The binder covers a strongly basic face of its target, where arginines and lysines crowd around a few greasy patches and the exposed edge of a strand. The target is RNA 2',3'-cyclic phosphodiesterase from Bacillaceae, an enzyme that acts on cyclic phosphates in RNA. The binder is a small helical protein whose short first strand leads into three helices. Everything here, structures and outcomes alike, comes from a structure prediction model; no assay has measured any of it.

Target sequence: MNRRSHYFFALELPKECKRELNDWAGRAGDVYAFKSWVHPEDYHITLAFLGAAEQDKLKIALKLIEQKIAQYQPFLIEINGLGTFGQKDSPRILWADSEKSTMMQTVREMVYNACLEAGFELDTKPFVPHITLARRSKNKIEPGSITEWGSGLPRIEPCEIKNVVLYRTDTEKQPKYEPIVRFAIGK

Starting binder sequence, the first template: MLIDASELIDEMLKKLYAYVADKEKEAGRKFSKEEVEDLFDEFFDLNGLYSEEINVELYEKFAKKYFGE

Co-folded model of the target and the binder:
């Protein structure tokens, strides 16, 4: 029996922002070939990846977040163009750039620390917020060209971040991410 | 508990090499670069590694050794 379900906490994007990001992805897909494109309902900003998550630890983390989430306020983020991770001429990840604000950092720290206190093993890599649009470039590209091309994309209205969500991943489904618990920031 | 991502990636590399070798042995042939990259994506999904940072770093280390960069 394979254990395929994995969990992560993320900032949920408003439907309007997902639609605008999907327009960016469609335009990019007309010019650049990537092996897979993220389903627009799966767009998110990950805060903490939990893996297979023991249920007792998950319950503790959820309780801690529930107790603290009211101390924060919804906030706006700006989406400022395209970036890539991986080889400059053959990127593995195409993403939309989300500016890391003080409020985003503070909410992420609360969620991350709740997971540590609950007993989860978390890596120490710095928080680099982004919204993944596509994976695995199929062709060689001129380094930097997709970022420069992306500067001509239509402006996306600032997105209001109102929720922290626990998602469960099911790799056999499309969209892959099922919302399990939603915390309204400030409430 | 904090875990060093570098050590996690090194452990995953060993499993990934074994995974690819096992698939090639079952098929009785060496795979093309595209086929090995498809196996990488399959391995990543099967092992529940959904962090994009881990995906990129694991792939870069794998490709450097397996494809010679």
């Amino acid at each position: 029996m394979n254990r395929r379900s994995h969990y992560f906490f993320a900032l949920e994007l408003p439907k309007e922002c997902k639609r605008e990001l999907n327009d960016w992805a469609g335009r990019a897909g007309d010019v650049y070939a990537f092996k897979s494109w993220v389903h627009p309902e799966d767009y998110h900003i990950t805060l903490a990846f939990l893996g297979a998550a023991e249920q007792d630890k998950l319950k503790i983390a959820l309780k801690l977040i529930e107790q603290k989430i009211a101390q924060y306020q919804p906030f706006l983020i700006e989406i400022n163009g395209l970036g890539t991770f991986g080889q400059k001429d053959s990127p593995r990840i195409l993403w939309a750039d989300s500016e890391k604000s003080t409020m985003m950092q503070t909410v992420r720290e609360m969620v991350y620390n709740a997971c540590l206190e609950a007993g989860f093993e978390l890596d120490t890599k710095p928080f680099v917020p982004h919204i993944t649009l596509a994976r695995r470039s199929k062709n060689k590209i001129e380094p930097g060209s997709i970022t420069e091309w992306g500067s001509g994309l239509p402006r996306i209205e600032p997105c209001e971040i109102k929720n922290v969500v626990l998602y469960r991943t099911d790799t056999e489904k499309q969209p892959k991410y099922e919302p399990i618990v939603r915390f309204a920031i400030g409430k | 508990m904090l875990i060093d991502a570098s050590e996690l990636i090194d452990e995953m590399l060993k499993k990934l090499y074994a995974y690819v070798a096992d698939k090639e042995k079952e098929a009785g042939r060496k795979f093309s670069k595209e086929e090995v990259e498809d196996l990488f994506d399959e391995f990543f999904d099967l092992n529940g590694l959904y962090s994009e940072e881990i995906n990129v770093e694991l792939y870069e280390k794998f490709a450097k050794k397996y494809f010679g960069e």

In the starting model, binder M1 and I3 pair through their backbones with the target strand around L122, and binder L2 packs on target L116 and T124. Helix 2 of the binder brings E37, D38 and D41 to target K35, R92 and R136. The loop residue Y50 lies on target H6, F49, T169 and T171. Helix 3 carries E52 to target R135 and T132, V56 to target F85 and G86, E57 to target K125, and Y59 to target R92. Each variant below is compared with the template of the moment.

## Variant E52Q

Computed for E52Q: weaker binding to the target. The template is unchanged. Binder E52 sits on helix 3, where it forms a salt bridge with target R135, hydrogen-bonds to target T132 and packs on target I93 and T132. Glutamine is nearly the same size but neutral, so the likely cost is the charge pairing with R135. The model does not settle on a position for Q52, so its new contacts cannot be read.

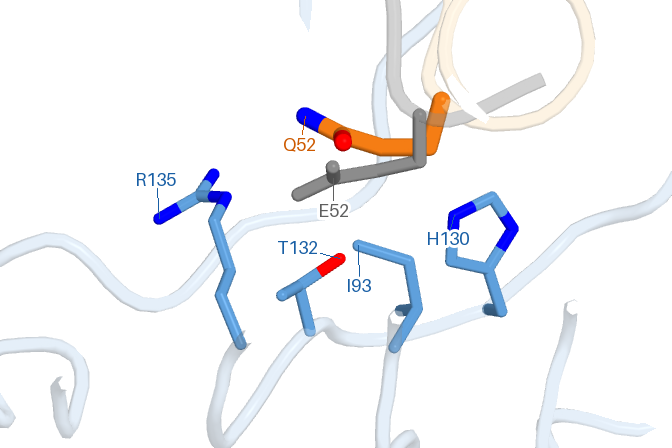
E52Q with target I93, H130, T132 and R135; the old side chain is gray, the new one orange and the target's residues blue. Here and below, any dashes link polar atoms that lie close in one sampled model; the text follows the consensus of the predictions, so the two can differ.

## Variant E52Y

E52Y, when placed in the template, unfavorably shifts predicted binding to the target. It is not carried forward. The glutamate's salt bridge with target R135 and its contacts with I93 and T132 give way to tyrosine packing on target F85 and V128. Binder D45 also picks up a salt bridge with target K176. The aromatic ring finds nonpolar neighbors, but it cannot replace a negative charge beside R135, which probably matters more here.

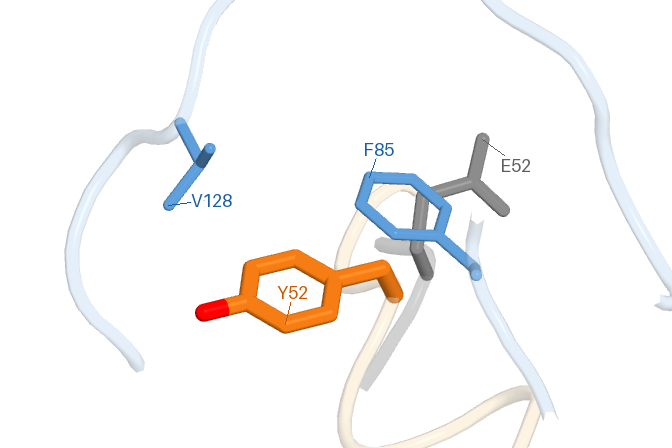
E52Y with target F85 and V128.

## Variant D38Y

Let's talk about D38Y. It hurts predicted binding to the target, and by a large margin, so the template stands. Binder D38 is on helix 2, between target K35 and R136, and forms salt bridges with both. Tyrosine is bulky and uncharged, so it gives up both pairings, a plausible source of the loss. Where the new ring goes is uncertain in the model.

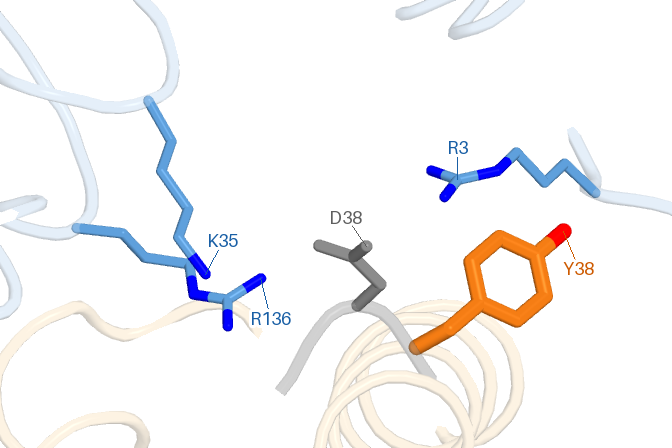
D38Y with target R3, K35 and R136.

## Variant E52L

Computed for E52L: weaker binding to the target. The template remains as it was. Leucine packs on target F85, I93, W95 and H130, a good set of neighbors for a nonpolar side chain, yet the salt bridge with target R135 and the hydrogen bond to T132 are gone from this position. The whole binder shifts. Binder D45 now pairs with R135 and E37 trades target R136 for R92, while N55 loses its hydrogen bond to R92 and E11 comes close to target E121, like charge against like. Losing the acid at position 52 is again the simplest inference.

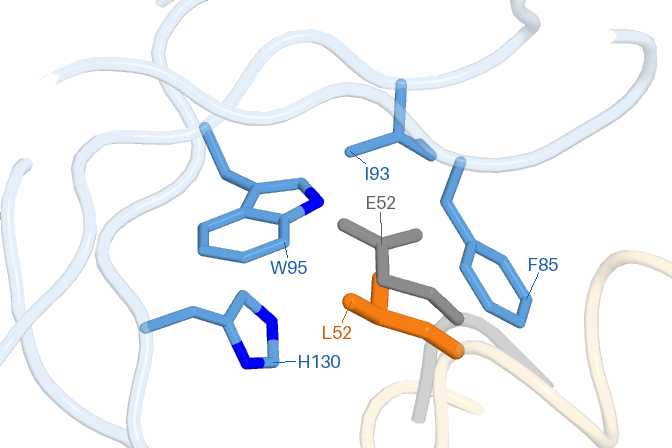
E52L with target F85, I93, W95 and H130.

## Variant E60D

E60D, when placed in the template, leaves predicted binding to the target about where it was. The mutation is set aside. Binder E60 lies near the end of helix 3 and only grazes target G86 and Q87. Aspartate keeps the charge on a shorter side chain and still brushes Q87. With so little contact before or after, a small effect is unsurprising.

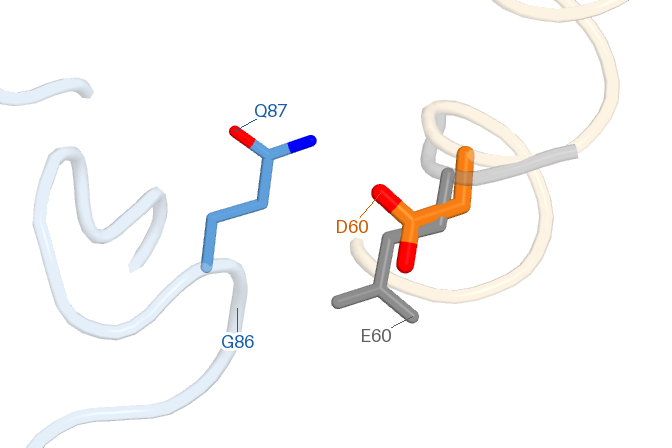
E60D with target G86 and Q87.

## Variant A5V

Let's talk about A5V. It doesn't change predicted binding to the target appreciably, and alanine stays in the template. Binder A5 is at the start of helix 1, packed on target K125. Valine is slightly larger, equally nonpolar, and packs on the same lysine. The extra bulk seems to be tolerated without adding a new contact.

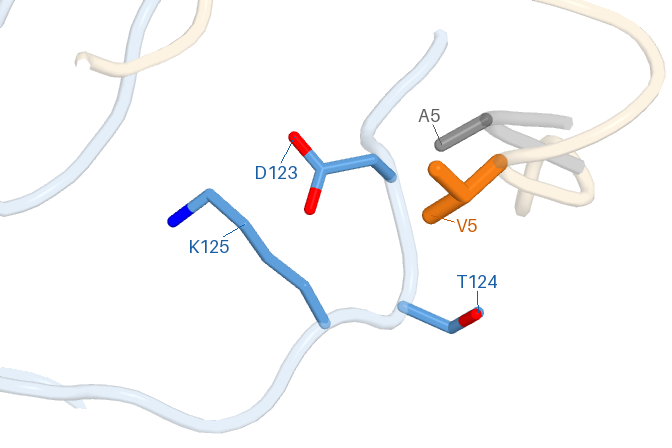
A5V with target D123, T124 and K125.

## Variant M1I

Computed for M1I: essentially unaltered binding to the target. The template keeps its methionine. Binder M1 opens strand 1, with backbone hydrogen bonds to target F120 and L122 and its side chain against target E121. In the variant the binder adopts a different pose and I1 holds no lasting contact with the target. The contacts do not explain why the prediction stays level despite that loss.

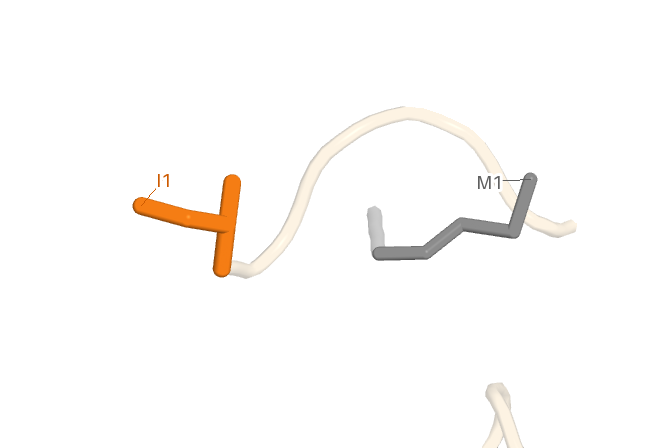
M1I, with no target residue close enough to be drawn.

## Variant D38F

D38F, when placed in the template, unfavorably shifts predicted binding to the target. Aspartate is retained. Its salt bridges with target K35 and R136 disappear, and F38 makes no stable contact of its own. Nearby, binder E37 also loses its salt bridge with R136, while D41 comes to pack on that arginine. A nonpolar ring offers no charge to this basic corner, which probably accounts for much of the drop.

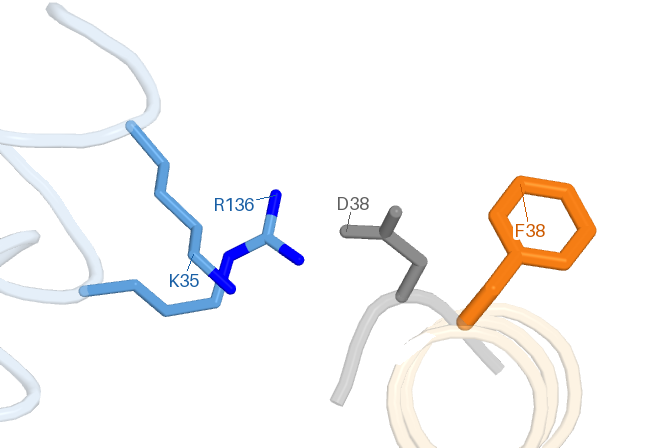
D38F with target K35 and R136.

## Variant D38W

Let's talk about D38W. It hurts predicted binding to the target, and the template is not replaced. The starting aspartate pairs with target K35 and R136; tryptophan, large and neutral, cannot. The model leaves the position of W38 unresolved, so only the loss can be discussed. It fits the same inference as the tyrosine and phenylalanine variants: this spot favors a negative charge.

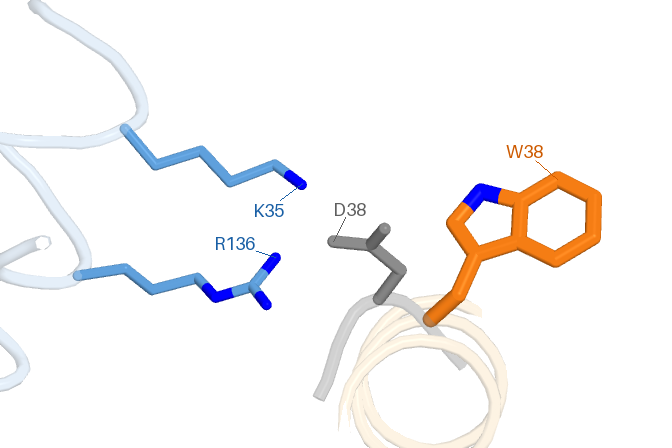
D38W with target K35 and R136.

## Variant E52I

Computed for E52I: weaker binding to the target. Glutamate stays in the template. Isoleucine packs on target F85 and W95, but position 52 no longer reaches target R135 or T132. The pose moves, with binder D45 forming salt bridges to target R135 and K176 and L46 packing on target H6, while N55 loses its hydrogen bond to R92. As with glutamine, tyrosine and leucine, the missing acid is the likeliest problem.

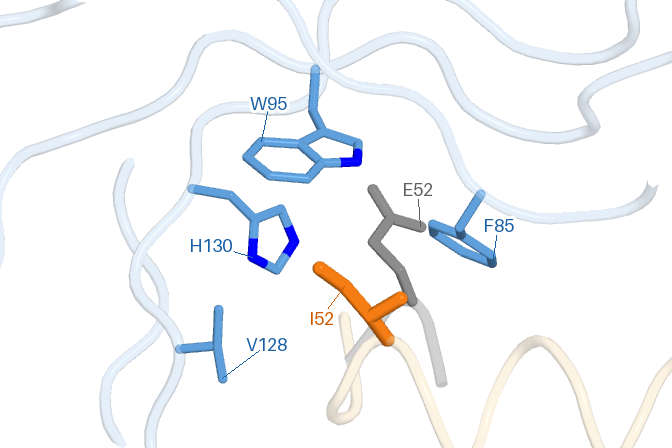
E52I with target F85, W95, V128 and H130.

## Variant E53L

E53L, when placed in the template, favorably shifts predicted binding to the target. It becomes the new template. Binder E53, next to E52 on helix 3, only skims target K125 and V128. Leucine packs on target F85 and K125 instead. Elsewhere, D45 gains packing on target T171 and E52 gives up its packing on T132. A nonpolar side chain suits the exposed ring of F85 better than a glutamate with little to do, which may explain the gain.

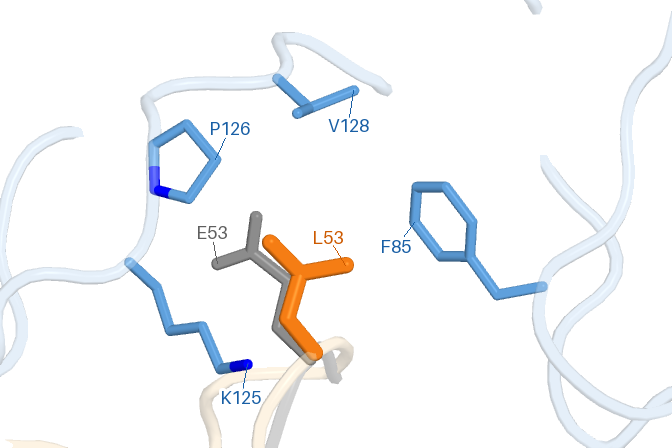
E53L with target F85, K125, P126 and V128.

## Variant L2K

Let's talk about L2K. It doesn't change predicted binding to the target much, so the E53L template continues. Binder L2, on strand 1, packs on target Y112, L116 and T124. Lysine keeps L116 and T124 but drops Y112. Binder L53 adds packing on target P126 and E37 a backbone hydrogen bond to R136, while D45 leaves T171. Lysine's long carbon chain can still cover nonpolar surface, which may be why the swap costs little.

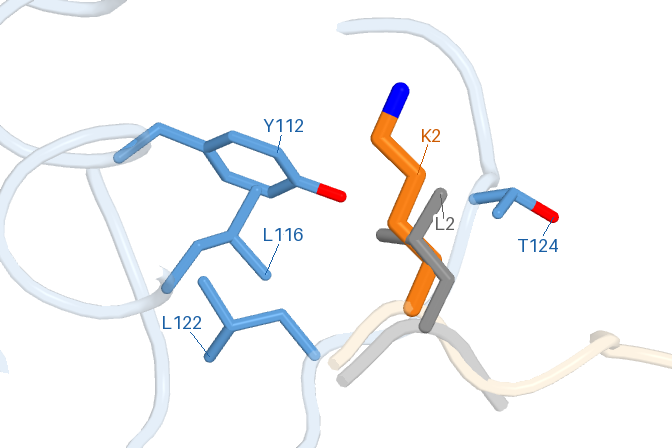
L2K with target Y112, L116, L122 and T124.

## Variant D45W

Computed for D45W: tighter binding to the target. The template now carries E53L + D45W. Binder D45, late in helix 2, packs only on target T171. Tryptophan packs on both T171 and R135, and its larger surface is a reasonable explanation for the improvement. Around it, A5 gains a backbone hydrogen bond to target T124, E52 exchanges packing on H130 for a hydrogen bond to it, and L53 reaches V128. Binder L46 no longer packs on target R4.

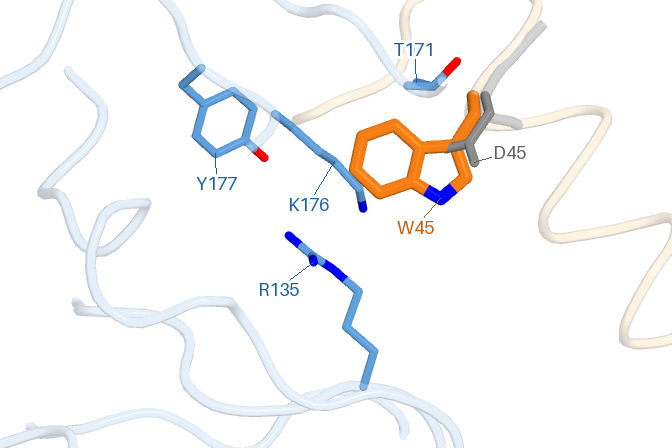
D45W with target R135, T171, K176 and Y177.

## Variant V56G

V56G, when placed in the template, leaves predicted binding to the target roughly where it was. Valine is kept. It packs on target F85 and G86 from helix 3, whereas glycine, with no side chain to offer, merely grazes them and R92. Other contacts rearrange: E34 makes a backbone hydrogen bond to target R136, E37 pairs with R92, and E60 packs on Q87, while D38 lets go of K35. These gains may offset the lost packing.

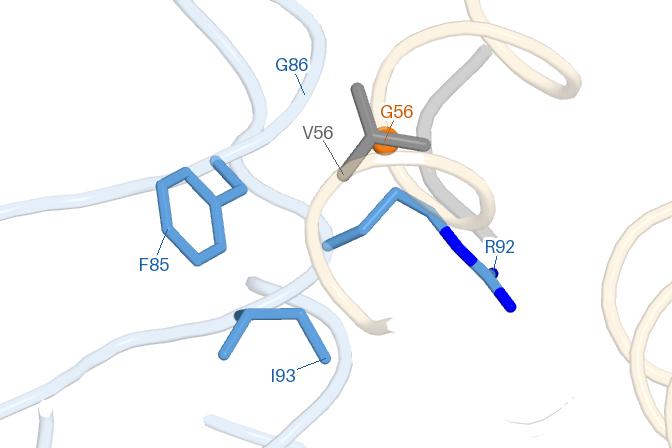
V56G with target F85, G86, R92 and I93.

## Variant I54W

Let's talk about I54W. It hurts predicted binding to the target, and the template does not change. Binder I54, on helix 3, packs on target D123 and K125. The much larger tryptophan hardly touches either. At the same time, binder I3 and A5 lose their backbone hydrogen bonds to target T124, and A5 its packing on K125. New contacts from S51, E57 and E60 do not make up for this in the prediction. The likely reason is size: the ring seems too big for this place.

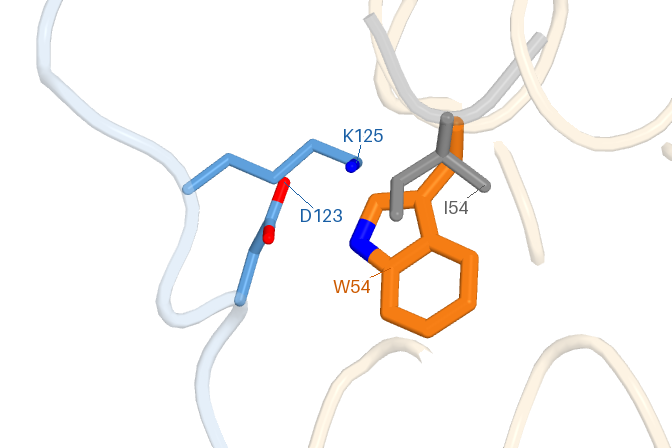
I54W with target D123 and K125.

## Variant Y50R

Computed for Y50R: tighter binding to the target. The template becomes E53L + D45W + Y50R. In the loop before helix 3, tyrosine hydrogen-bonds to target H6 and packs on H6, F49 and T169. Arginine keeps only F49 and sits near target R135, a like charge. Elsewhere, binder K33 hydrogen-bonds to target S90 and E37 pairs with R92 and packs on R136, though D38 loses K35. The contacts at position 50 itself do not explain the gain, and it would be unsafe to read it as a need for positive charge.

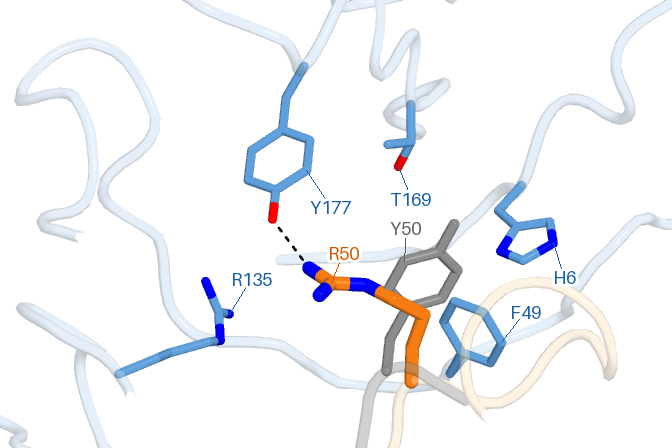
Y50R with target H6, F49, R135, T169 and Y177.

## Variant A5S

A5S, when placed in the template, unfavorably shifts predicted binding to the target. Alanine remains. Serine still packs on target K125, and its side chain hydrogen-bonds to T124, including the backbone there. Yet binder I3 loses its backbone hydrogen bond with T124, K33 loses S90 and E37 loses R92, while D38 regains K35. The added polar group may disturb the strand pairing beside it; valine, which lacks one, was tolerated here in the earlier template.

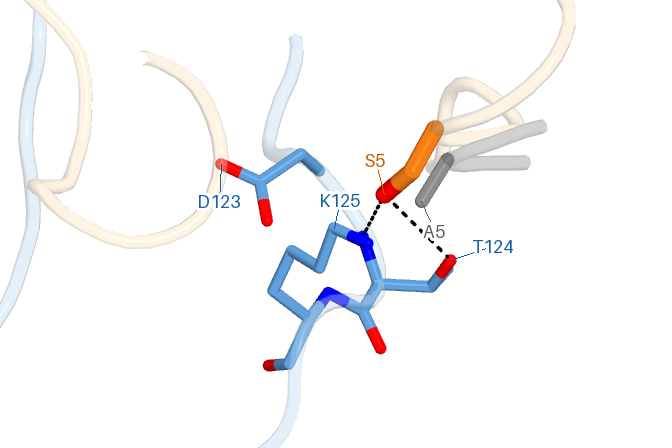
A5S with target D123, T124 and K125.

## Variant Y59R

Let's talk about Y59R. It hurts predicted binding to the target badly, and tyrosine stays in the template. Binder Y59 packs on target R92 from helix 3. Arginine still packs there, but its positive charge now lies close to both R92 and R136. Binder K33 loses S90, E37 loses R136 and F40 loses R92. Repulsion between like charges is the probable cause.

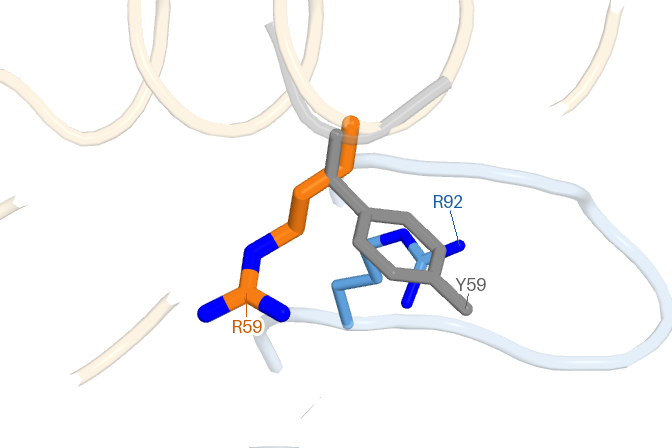
Y59R with target R92.

## The final template and what the target wants

The best design is the starting binder with E53L + D45W + Y50R, predicted to bind far better than the start.

Final binder sequence: MLIDASELIDEMLKKLYAYVADKEKEAGRKFSKEEVEDLFDEFFWLNGLRSELINVELYEKFAKKYFGE

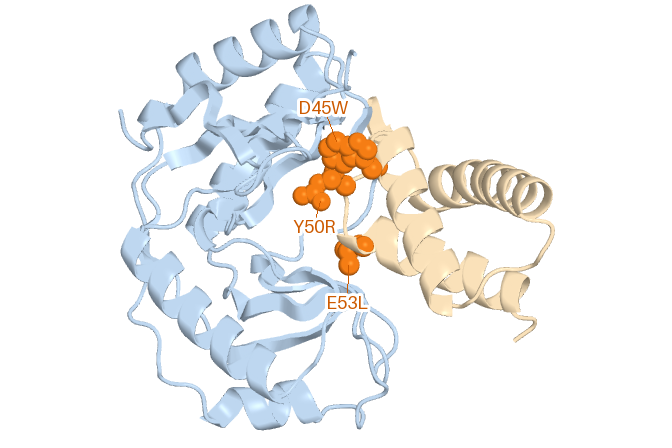
The whole final complex, with the target in pale blue, the binder in pale orange and the side chains that differ from the start as orange spheres.

The predictions favor acids facing the target's basic residues. At binder position 52, beside target R135 and T132, glutamate outperforms every neutral replacement tried, polar or nonpolar. At position 38, near target R136 and K35, aspartate outperforms all three aromatics. Binder E37, D41 and E57 also pair with basic target residues, but they were never varied, so their importance is only suggested by the model.

Between the charges, nonpolar and aromatic side chains do well where they have something to cover. Leucine at 53 packs on target F85, K125, P126 and V128 in the final model, and tryptophan at 45 lies on target H6, T169 and T171. At position 59, the predictions favor tyrosine against target R92 and warn strongly against arginine. Arginine at 50 is favored for reasons the contacts leave open.

Along the strand edge, backbone pairing with target L122 and T124 recurs in the final model. Position 5 accepts alanine or valine but not serine, and position 54 favors isoleucine over tryptophan. Positions 1, 2, 56 and 60 each absorbed the one change tried with little predicted effect, so they look more forgiving. What to avoid, then, is removing the acids at 38 and 52, placing positive charge at 59, and forcing bulk in at 54.